The target was a resolvase/invertase-type recombinase catalytic domain-containing protein from Eubacteriales, or possibly one domain of it.

Target sequence: MSRCCIYCRIGGTANEPNQIAMNSQLEMLRKAAEDLGLTVVAEVTVFESGTDLQRQSIKTLIRDGKHGVYDCVLIVDPSSLLRSAEGCTLIGQKLNRHGIRVYTPQGKIQLAPPHAFFYSRYHKEGENDFGPGK

Its site centered on two stretches where helix runs into loop, Gly65 to Asp71 and Asn96 to Ile100, with Arg3 and Arg101 on strands and Gln110 nearby. It offered several basic side chains, the acidic Asp71 and accessible backbone.

The binder was a 121-residue nanobody, starting from: QVQLVESGGGLVQAGGSLRLSCAASGFTGDIIKMRWYRQAPGKEREWVAAISTSDGDTYYADSVKGRFTISRDNAKNTVYLQMNSLKPEDTAVYYCNVLVRGGEYDFENYWGQGTQVTVSA

Predicted starting complex, target first:
């Protein structure tokens, strides 16, 4: 049974409407994890812009996947990770490098297409930010 | 058929040491990470340590840094966990895990049966 990290992002501030939306997204993903037969071992909830590739929550997500804290990520849809297709592909490639599968409530998805596209700076940021924590 | 054979668990006094080993055989594809997890009674299984097979980099959970050391015998596909300065809260069943890559998007986690570590006060 795959060990899953639920990742929820709401854009904007942690105000009452956004907290209600966060709770709704989180409850939906918990039910989806059960339906998919995934064991939830972590839940990440953040109020962050979906346009910032340098978000700490994404860096932590990739690091924990690299370490083996979880085996897959469960999100509502790819825009939870980043609102640009190129950025989602880059995040998907980092997750795939470490054997981390991505799920939505509808099932497993691929964020990295067969013909991968890289920004030259992507590896430089990733290596520096995700260097060994020892 | 993949087999993970764990050994080295037991009963030890607080402050003592144990060394766990796990031998992996029968796999197809590339082992890319070897890891240790633990599960205390009534708790979820948690990650303890990992070693990457490509570069030998090691990673540790904060709760064990400085006390535990993961290492690997490259020739034998065997991973070790040296556990020093053991505390009662380290009491758990310890599981070996290997991550195997069969293809670009094809991964499999294999788990050992676990070995009990008990640390008495």
């Amino acid at each position: 049974m795959s060990r899953c990290c639920i990742y929820c992002r709401i854009g904007g501030t942690a105000n009452e409407p956004n907290q209600i939306a966060m709770n709704s997204q989180l409850e939906m993903l918990r039910k989806a994890a059960e339906d998919l037969g995934l064991t939830v071992v972590a839940e990440v909830t953040v109020f962050e812009s979906g346009t910032d590739l340098q978000r700490q929550s994404i860096k932590t997500l990739i690091r924990d996947g690299k370490h083996g804290v979880y085996d897959c990520v469960l999100i509502v849809d790819p825009s939870s990770l980043l609102r640009s297709a190129e950025g989602c592909t880059l995040i998907g490639q980092k997750l795939n490098r470490h054997g981390i599968r991505v799920y939505t409530p509808q099932g497993k998805i691929q964020l990295a297409p067969p013909h991968a596209f890289f920004y030259s700076r992507y590896h430089k940021e990733g290596e520096n930010d995700f260097g060994p924590g020892k | 058929q993949v087999q993970l054979v764990e050994s080295g668990g037991g009963l030890v006094q607080a402050g003592g040491s144990l060394r766990l080993s796990c031998a992996a055989s029968g796999f197809t594809g590339d082992i890319i990470k070897m890891r240790w997890y633990r599960q205390a009674p009534g708790k979820e299984r948690e990650w303890v340590a990992a070693i990457s097979t490509s570069d030998g980099d090691t990673y540790y959970a904060d709760s064990v840094k400085g006390r535990f050391t993961i290492s690997r015998d490259n020739a034998k596909n065997t991973v070790y966990l040296q556990m020093n300065s053991l505390k009662p809260e380290d009491t758990a069943v310890y599981y070996c895990n290997v991550l195997v890559r069969g293809g670009e998007y094809d991964f499999e986690n294999y788990w050992g049966q676990g070995t009990q570590v008990t640390v008495s006060a």

Numbering runs sequentially along each chain rather than by an antibody scheme. All structures and binding outcomes here were computed, not measured. Each trial was compared with the parent sequence, meaning the best design up to that point.

## Trial 1: positions 54 and 105

The binder's serine 54 went to glutamate in CDR2, and tyrosine 105 to glutamine in CDR3. Ser54 had no stable contact, while Tyr105 lay against target Asn96, Gln110 and Ala112 and hydrogen-bonded to the Ala112 backbone. With both replacements included, the binder was predicted to outbind the starting design, and both were carried forward.

Gln105 only grazed the target, and binder Arg35 gained a hydrogen bond to the target's His67 backbone. These contacts did not clearly explain the gain or assign it to either replacement.

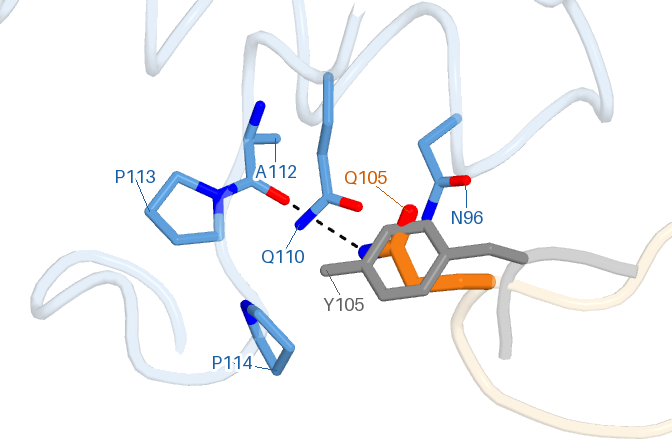
Tyrosine 105 to glutamine, with the old side chain gray, the new one orange, and target residues including Asn96, Gln110 and Ala112 blue. Throughout, dashed lines are the polar contacts of just the one model drawn; only those that persist from model to model count as bonds in the text.

## Trial 2: positions 33 and 104

This trial changed lysine 33 to tyrosine in CDR1 and glutamate 104 to serine in CDR3. Lys33 had rested against target Lys66 and hydrogen-bonded to His98, and the Glu104 backbone had bonded to target Asn96. Computed against the parent sequence, the outcome was strongly negative for binding.

No reliable binding arrangement emerged. Serine could in principle keep a backbone bond, which cast more suspicion on the bulky ring at 33.

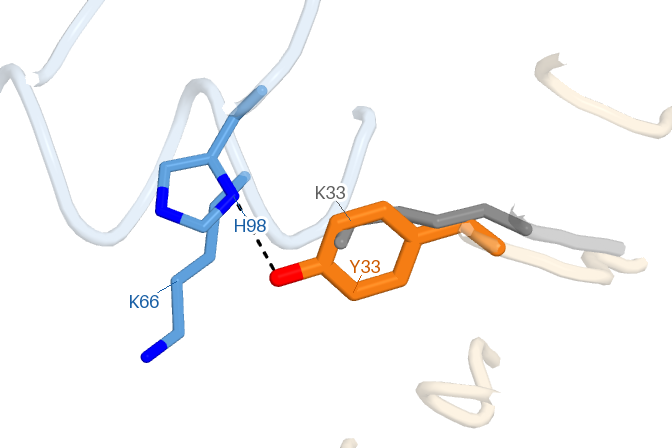
Lysine 33 to tyrosine, beside target Lys66 and His98.

## Trial 3: positions 35 and 101

The binder's arginine 35 went to threonine in CDR1, and its arginine 101 to asparagine in CDR3. Arg35 had contacted target Gly68 and bonded to the His67 backbone, whereas binder Arg101 had no consistent partner. The variant was predicted to bind far less strongly than the parent sequence.

It could not be placed with confidence. Threonine was perhaps too short to reach the target loop, though the other replacement could also have mattered.

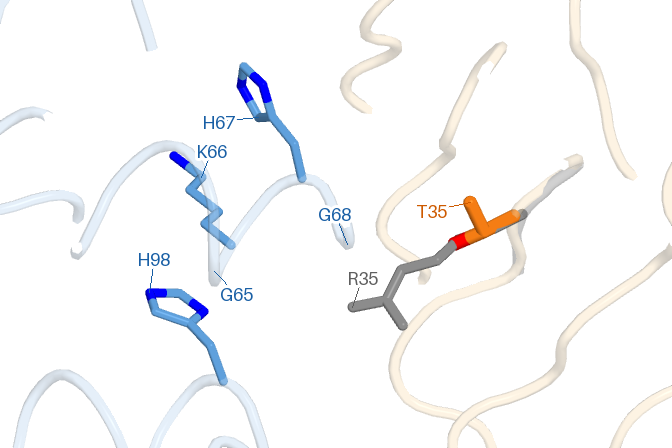
Arginine 35 to threonine, overlaid on the parent pose near target Lys66, His67 and Gly68.

## Trial 4: positions 35 and 107

Arginine 35 to serine was paired with phenylalanine 107 to tyrosine in CDR3. Arg35 had engaged target His67 and Gly68, while Phe107 sat against target Gly99 and bonded through its backbone to target Arg101. In predicted binding, this pair fell far short of the parent sequence.

The modelled complex was too uncertain to read contacts from. Losing arginine's reach and having to accommodate a new hydroxyl were both plausible costs.

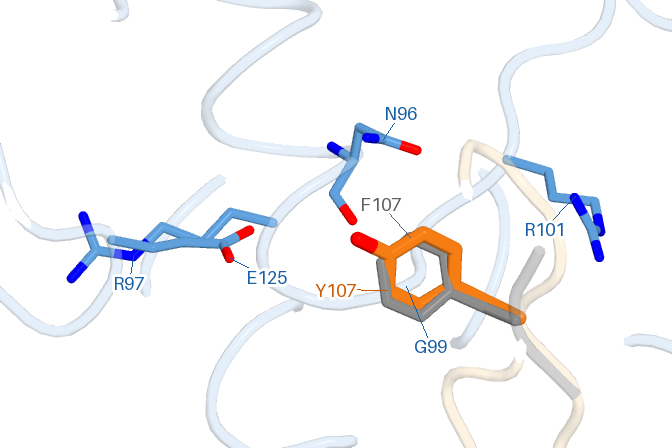
Phenylalanine 107 to tyrosine, overlaid on the parent pose near target Asn96, Gly99 and Arg101.

## Trial 5: positions 101 and 107

The binder's arginine 101 and phenylalanine 107 both went to leucine. Only Phe107 had made steady contacts, with target Gly99 and Arg101. The change was predicted to hurt binding badly.

No dependable pose was found. Leucine may have been a poor substitute for a flat ring, but its effect at 107 could not be separated from that at 101.

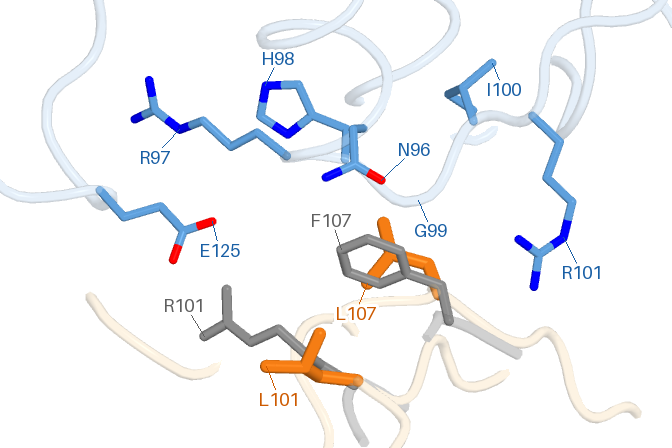
Phenylalanine 107 and arginine 101 to leucine, overlaid on the parent pose near target Asn96 through Arg101.

## Trial 6: position 33

Lysine 33 to glutamine altered the residue that met target Lys66 and His98. This replacement was computed to be highly unfavorable for binding.

The binder had no convincing placement, and here a single replacement was responsible. Since glutamine can still hydrogen-bond, lysine's charge or length probably mattered, which also fitted the tyrosine result.

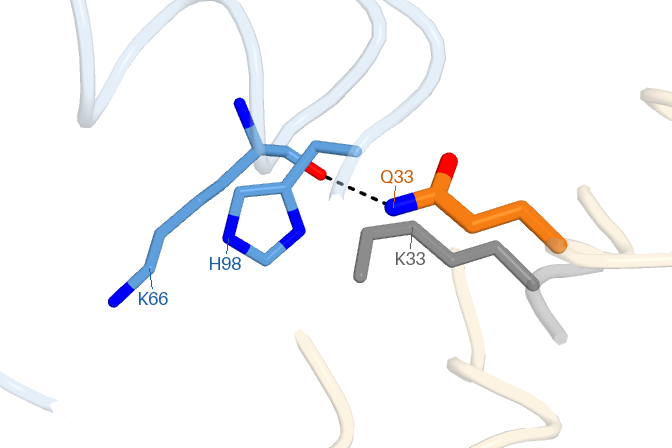
Lysine 33 to glutamine, beside target Lys66 and His98.

## Trial 7: positions 52 and 99

Serine 52 went to valine in CDR2, and leucine 99 to arginine in CDR3. Ser52 had no lasting contact, and Leu99 lay against target Gly99. With this pair, the binder was expected to outbind the parent sequence, so both were kept.

The pose shifted. Val52 met target Lys66, and Arg99 formed a salt bridge with target Asp71 plus hydrogen bonds to the Asp71 and Gly99 backbones. Binder Lys33 traded its earlier contacts for bonds to the target backbone at Gly65 and His98, binder Ile32 reached His98, and binder Arg35 lost its His67 bond. Arginine seemed well suited to an acid flanked by open backbone, although valine may have shared the credit.

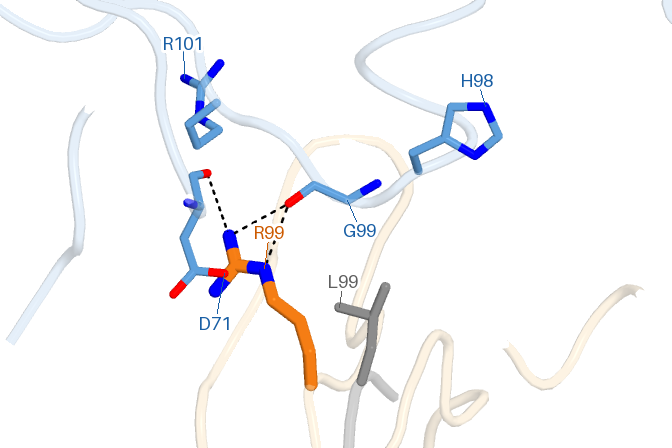
Leucine 99 to arginine, among target Asp71, His98, Gly99 and Arg101.

## Trial 8: position 59

Tyrosine 59 to glycine removed a CDR2 side chain that had leaned on target His67 and hydrogen-bonded to it. Against the parent sequence, the computed outcome was positive for binding, and Gly59 was carried forward.

Glycine hardly reached His67, but binder Ala50 now touched it, and binder Asp57 bonded to it while contacting target Lys66. Removing the ring probably let these neighbors settle against the helix end.

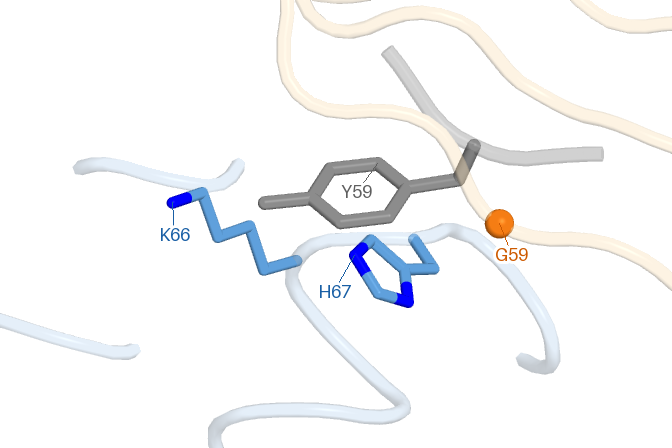
Tyrosine 59 to glycine, beside target Lys66 and His67.

## Trial 9: positions 35 and 54

Arginine 35 went to serine, and glutamate 54 to arginine. By now Arg35 bonded to the target's Gly68 backbone and formed a salt bridge with Asp71, while Glu54 paired with target Arg97. The variant was modelled as binding less strongly than the parent sequence.

Ser35 merely brushed target His67, and Arg54 found no steady partner. The lost charge pairs likely contributed, in unknown proportions.

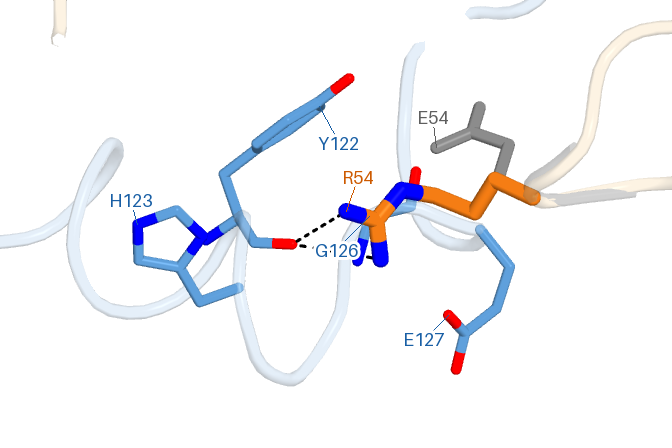
Glutamate 54 to arginine, with the parent overlaid on the new pose near target Tyr122, His123 and Glu127.

## Trial 10: position 107

Phenylalanine 107 to serine replaced a ring that now lay across target Asn96, Gly99 and Arg101. In the prediction, it underperformed the parent sequence.

Ser107 still touched Gly99 and made a backbone bond to target Arg101, which also gained a salt bridge with binder Asp106. However, binder Arg99 came close to that same positive charge and lost its bond to the Asp71 backbone. The ring apparently supplied packing and helped position CDR3.

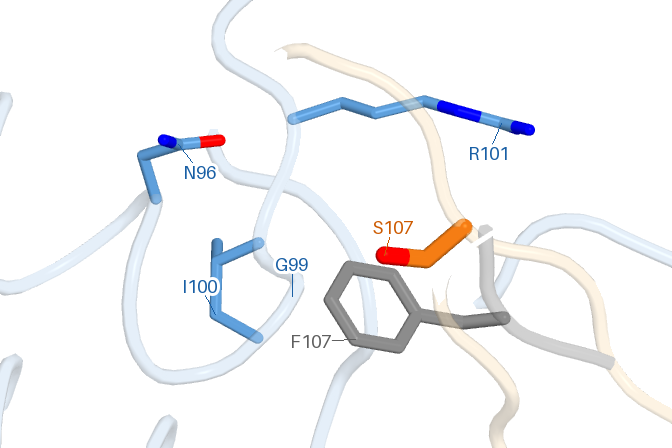
Phenylalanine 107 to serine, near target Asn96, Gly99 and Arg101.

## Trial 11: positions 99 and 107

Arginine 99 went to leucine, and phenylalanine 107 to tyrosine. Arg99 had held target Asp71 and Gly99, and Phe107 had covered target Asn96, Gly99 and Arg101. Together the changes sharply hurt predicted binding.

Leu99 only skimmed target His98 and Gly99. Tyr107 bonded to the target's Asn96 backbone, but binder Arg101 and Glu104 each lost a bond to that residue. The new bond seemingly could not offset these losses and the missing salt bridge.

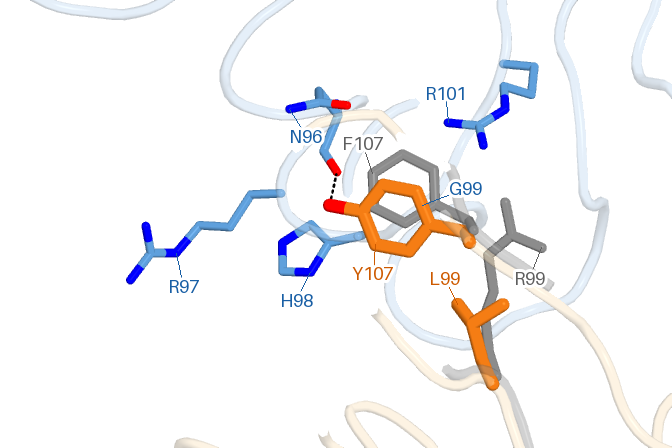
Phenylalanine 107 to tyrosine and arginine 99 to leucine, with the parent overlaid on the new pose near target Asn96, His98, Gly99 and Arg101.

## Trial 12: positions 99 and 104

Arginine 99 to leucine came with glutamate 104 to aspartate. Arg99 had bonded to target Asp71 and Gly99, and the Glu104 backbone to target Asn96. The combination was predicted to be unfavorable for binding.

Asp104 kept the backbone bond and added a side-chain bond to Asn96. Leu99 made little contact, however, and binder Asn109 lost its bond to Asp71. The loss around that acid probably outweighed the addition.

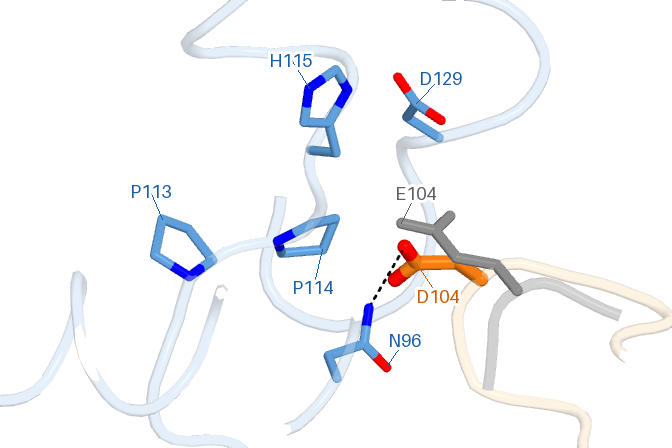
Glutamate 104 to aspartate, near target Asn96, Pro113, Pro114 and His115.

## Trial 13: positions 107 and 109

In CDR3, phenylalanine 107 went to tyrosine and asparagine 109 to methionine. Phe107 had contacted target Asn96, Gly99 and Arg101, and Asn109 had hydrogen-bonded to target Asp71. With both included, the binder was expected to trail the parent sequence by a wide margin.

Tyr107 bonded to the Asn96 backbone but packed only against Gly99. Met109 touched Asp71 without bonding, and binder Arg99 lost part of its hold there. A nonpolar side chain likely suited the carboxylate poorly, though tyrosine may have added to the damage.

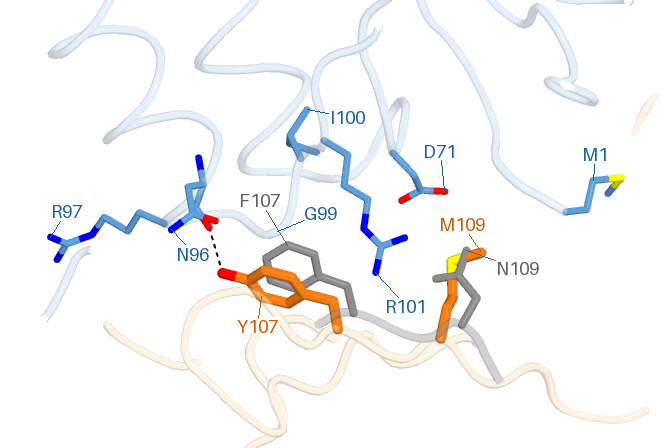
Phenylalanine 107 to tyrosine and asparagine 109 to methionine, near target Asp71, Asn96, Gly99 and Arg101.

## Trial 14: positions 55 and 99

Aspartate 55 to lysine in CDR2 accompanied arginine 99 to leucine. Both old residues had formed salt bridges, Asp55 with target Lys66 and Arg99 with target Asp71. Relative to the parent sequence, the computed effect on binding was heavily negative.

Lys55 had no stable contact, Leu99 scarcely touched the target, and binder Asp57 lost its bond to target His67. Beyond the broken bridges, a positive charge near Lys66 may have been repelled.

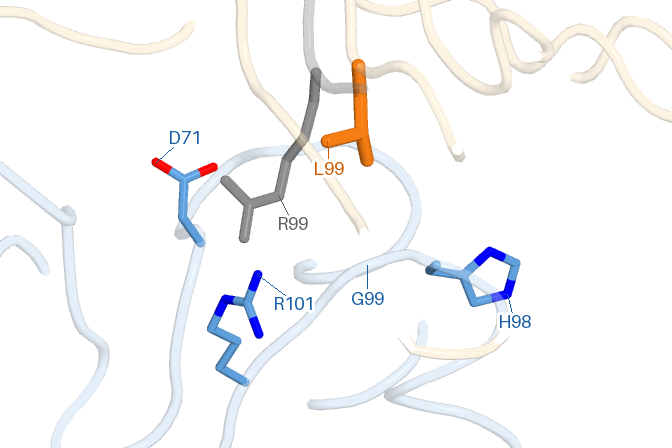
Arginine 99 to leucine, near target Asp71, His98, Gly99 and Arg101.

## Trial 15: position 54

Glutamate 54 to phenylalanine replaced the salt-bridge partner of target Arg97. The variant was predicted to bind about as strongly as the parent sequence, which was retained.

Phe54 lay against Arg97. Aromatic rings pair well with arginine, so either one interaction substituted for the other or this position contributed little.

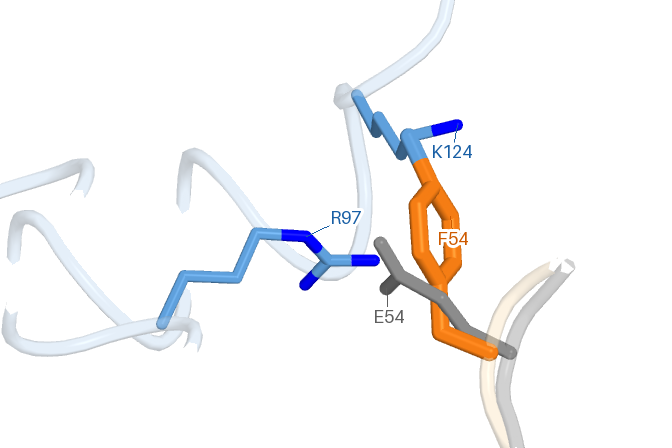
Glutamate 54 to phenylalanine, with the parent overlaid on the new pose near target Arg97 and Lys124.

## Trial 16: positions 99 and 107

Arginine 99 went to aspartate, and phenylalanine 107 to leucine. The old residues had together spanned target Asp71, Asn96, Gly99 and Arg101. In modelled binding, the pair greatly underperformed the parent sequence.

Asp99 had no steady partner, Leu107 reached only Gly99, and binder Arg101 and Glu104 lost bonds to Asn96. Repulsion from Asp71 and reduced packing were both likely contributors.

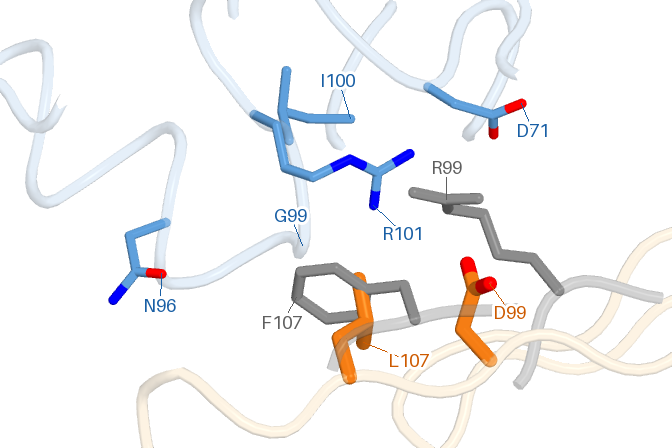
Phenylalanine 107 to leucine and arginine 99 to aspartate, near target Asp71, Asn96, Gly99 and Arg101.

## Trial 17: position 99

Arginine 99 to leucine was made alone, at the residue bonded to target Asp71 and Gly99. The change was predicted to hurt binding.

Leu99 only grazed target His98 and Gly99, and binder Asn109 lost its Asp71 bond. This isolated a contribution from arginine, probably through its charge and hydrogen bonds. The larger drops in trials 11 and 14 suggested that Tyr107 and Lys55 had carried costs of their own.

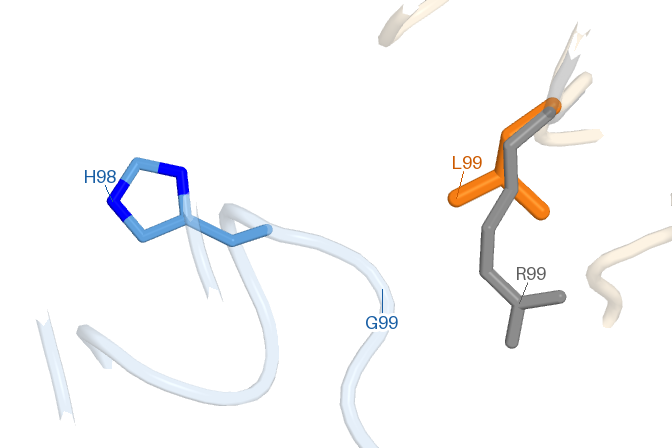
Arginine 99 to leucine, with the parent overlaid on the new pose near target His98 and Gly99.

## The resulting design and the target's preferences

The best design came from trial 8. It combined serine 52 to valine, serine 54 to glutamate, tyrosine 59 to glycine, leucine 99 to arginine and tyrosine 105 to glutamine. It was predicted to bind far better than the start, with a confidently modelled interface.

Final sequence: QVQLVESGGGLVQAGGSLRLSCAASGFTGDIIKMRWYRQAPGKEREWVAAIVTEDGDTGYADSVKGRFTISRDNAKNTVYLQMNSLKPEDTAVYYCNVRVRGGEQDFENYWGQGTQVTVSA

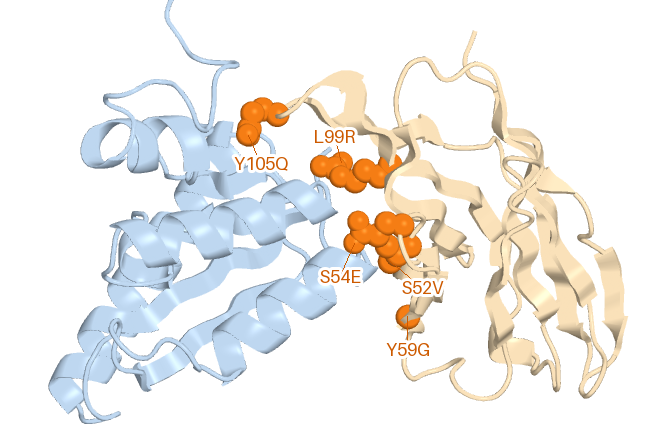
The whole final complex, with the target pale blue, the binder pale orange and the side chains that differ from the start as orange spheres.

Although the site was largely basic, the predictions favored long, positive binder side chains where they could reach Asp71 or open backbone. Arg35 and Arg99 paired with that acid, supported by the polar Asn109, while Lys33 bonded to the target backbone at Gly65, Lys66 and His98. Phenylalanine was preferred at binder position 107, lying across target Asn96, Gly99 and Arg101.

Around target Lys66 and His67, the predictions favored the binder's acidic Asp55 and Asp57, packing from Val52 and framework Trp47, and glycine over tyrosine at 59. Position 54 accepted glutamate or phenylalanine. They argued against replacing Lys33, Arg99 or Phe107 and, on evidence from paired replacements only, against shortening Arg35, making position 55 positive or making position 109 nonpolar.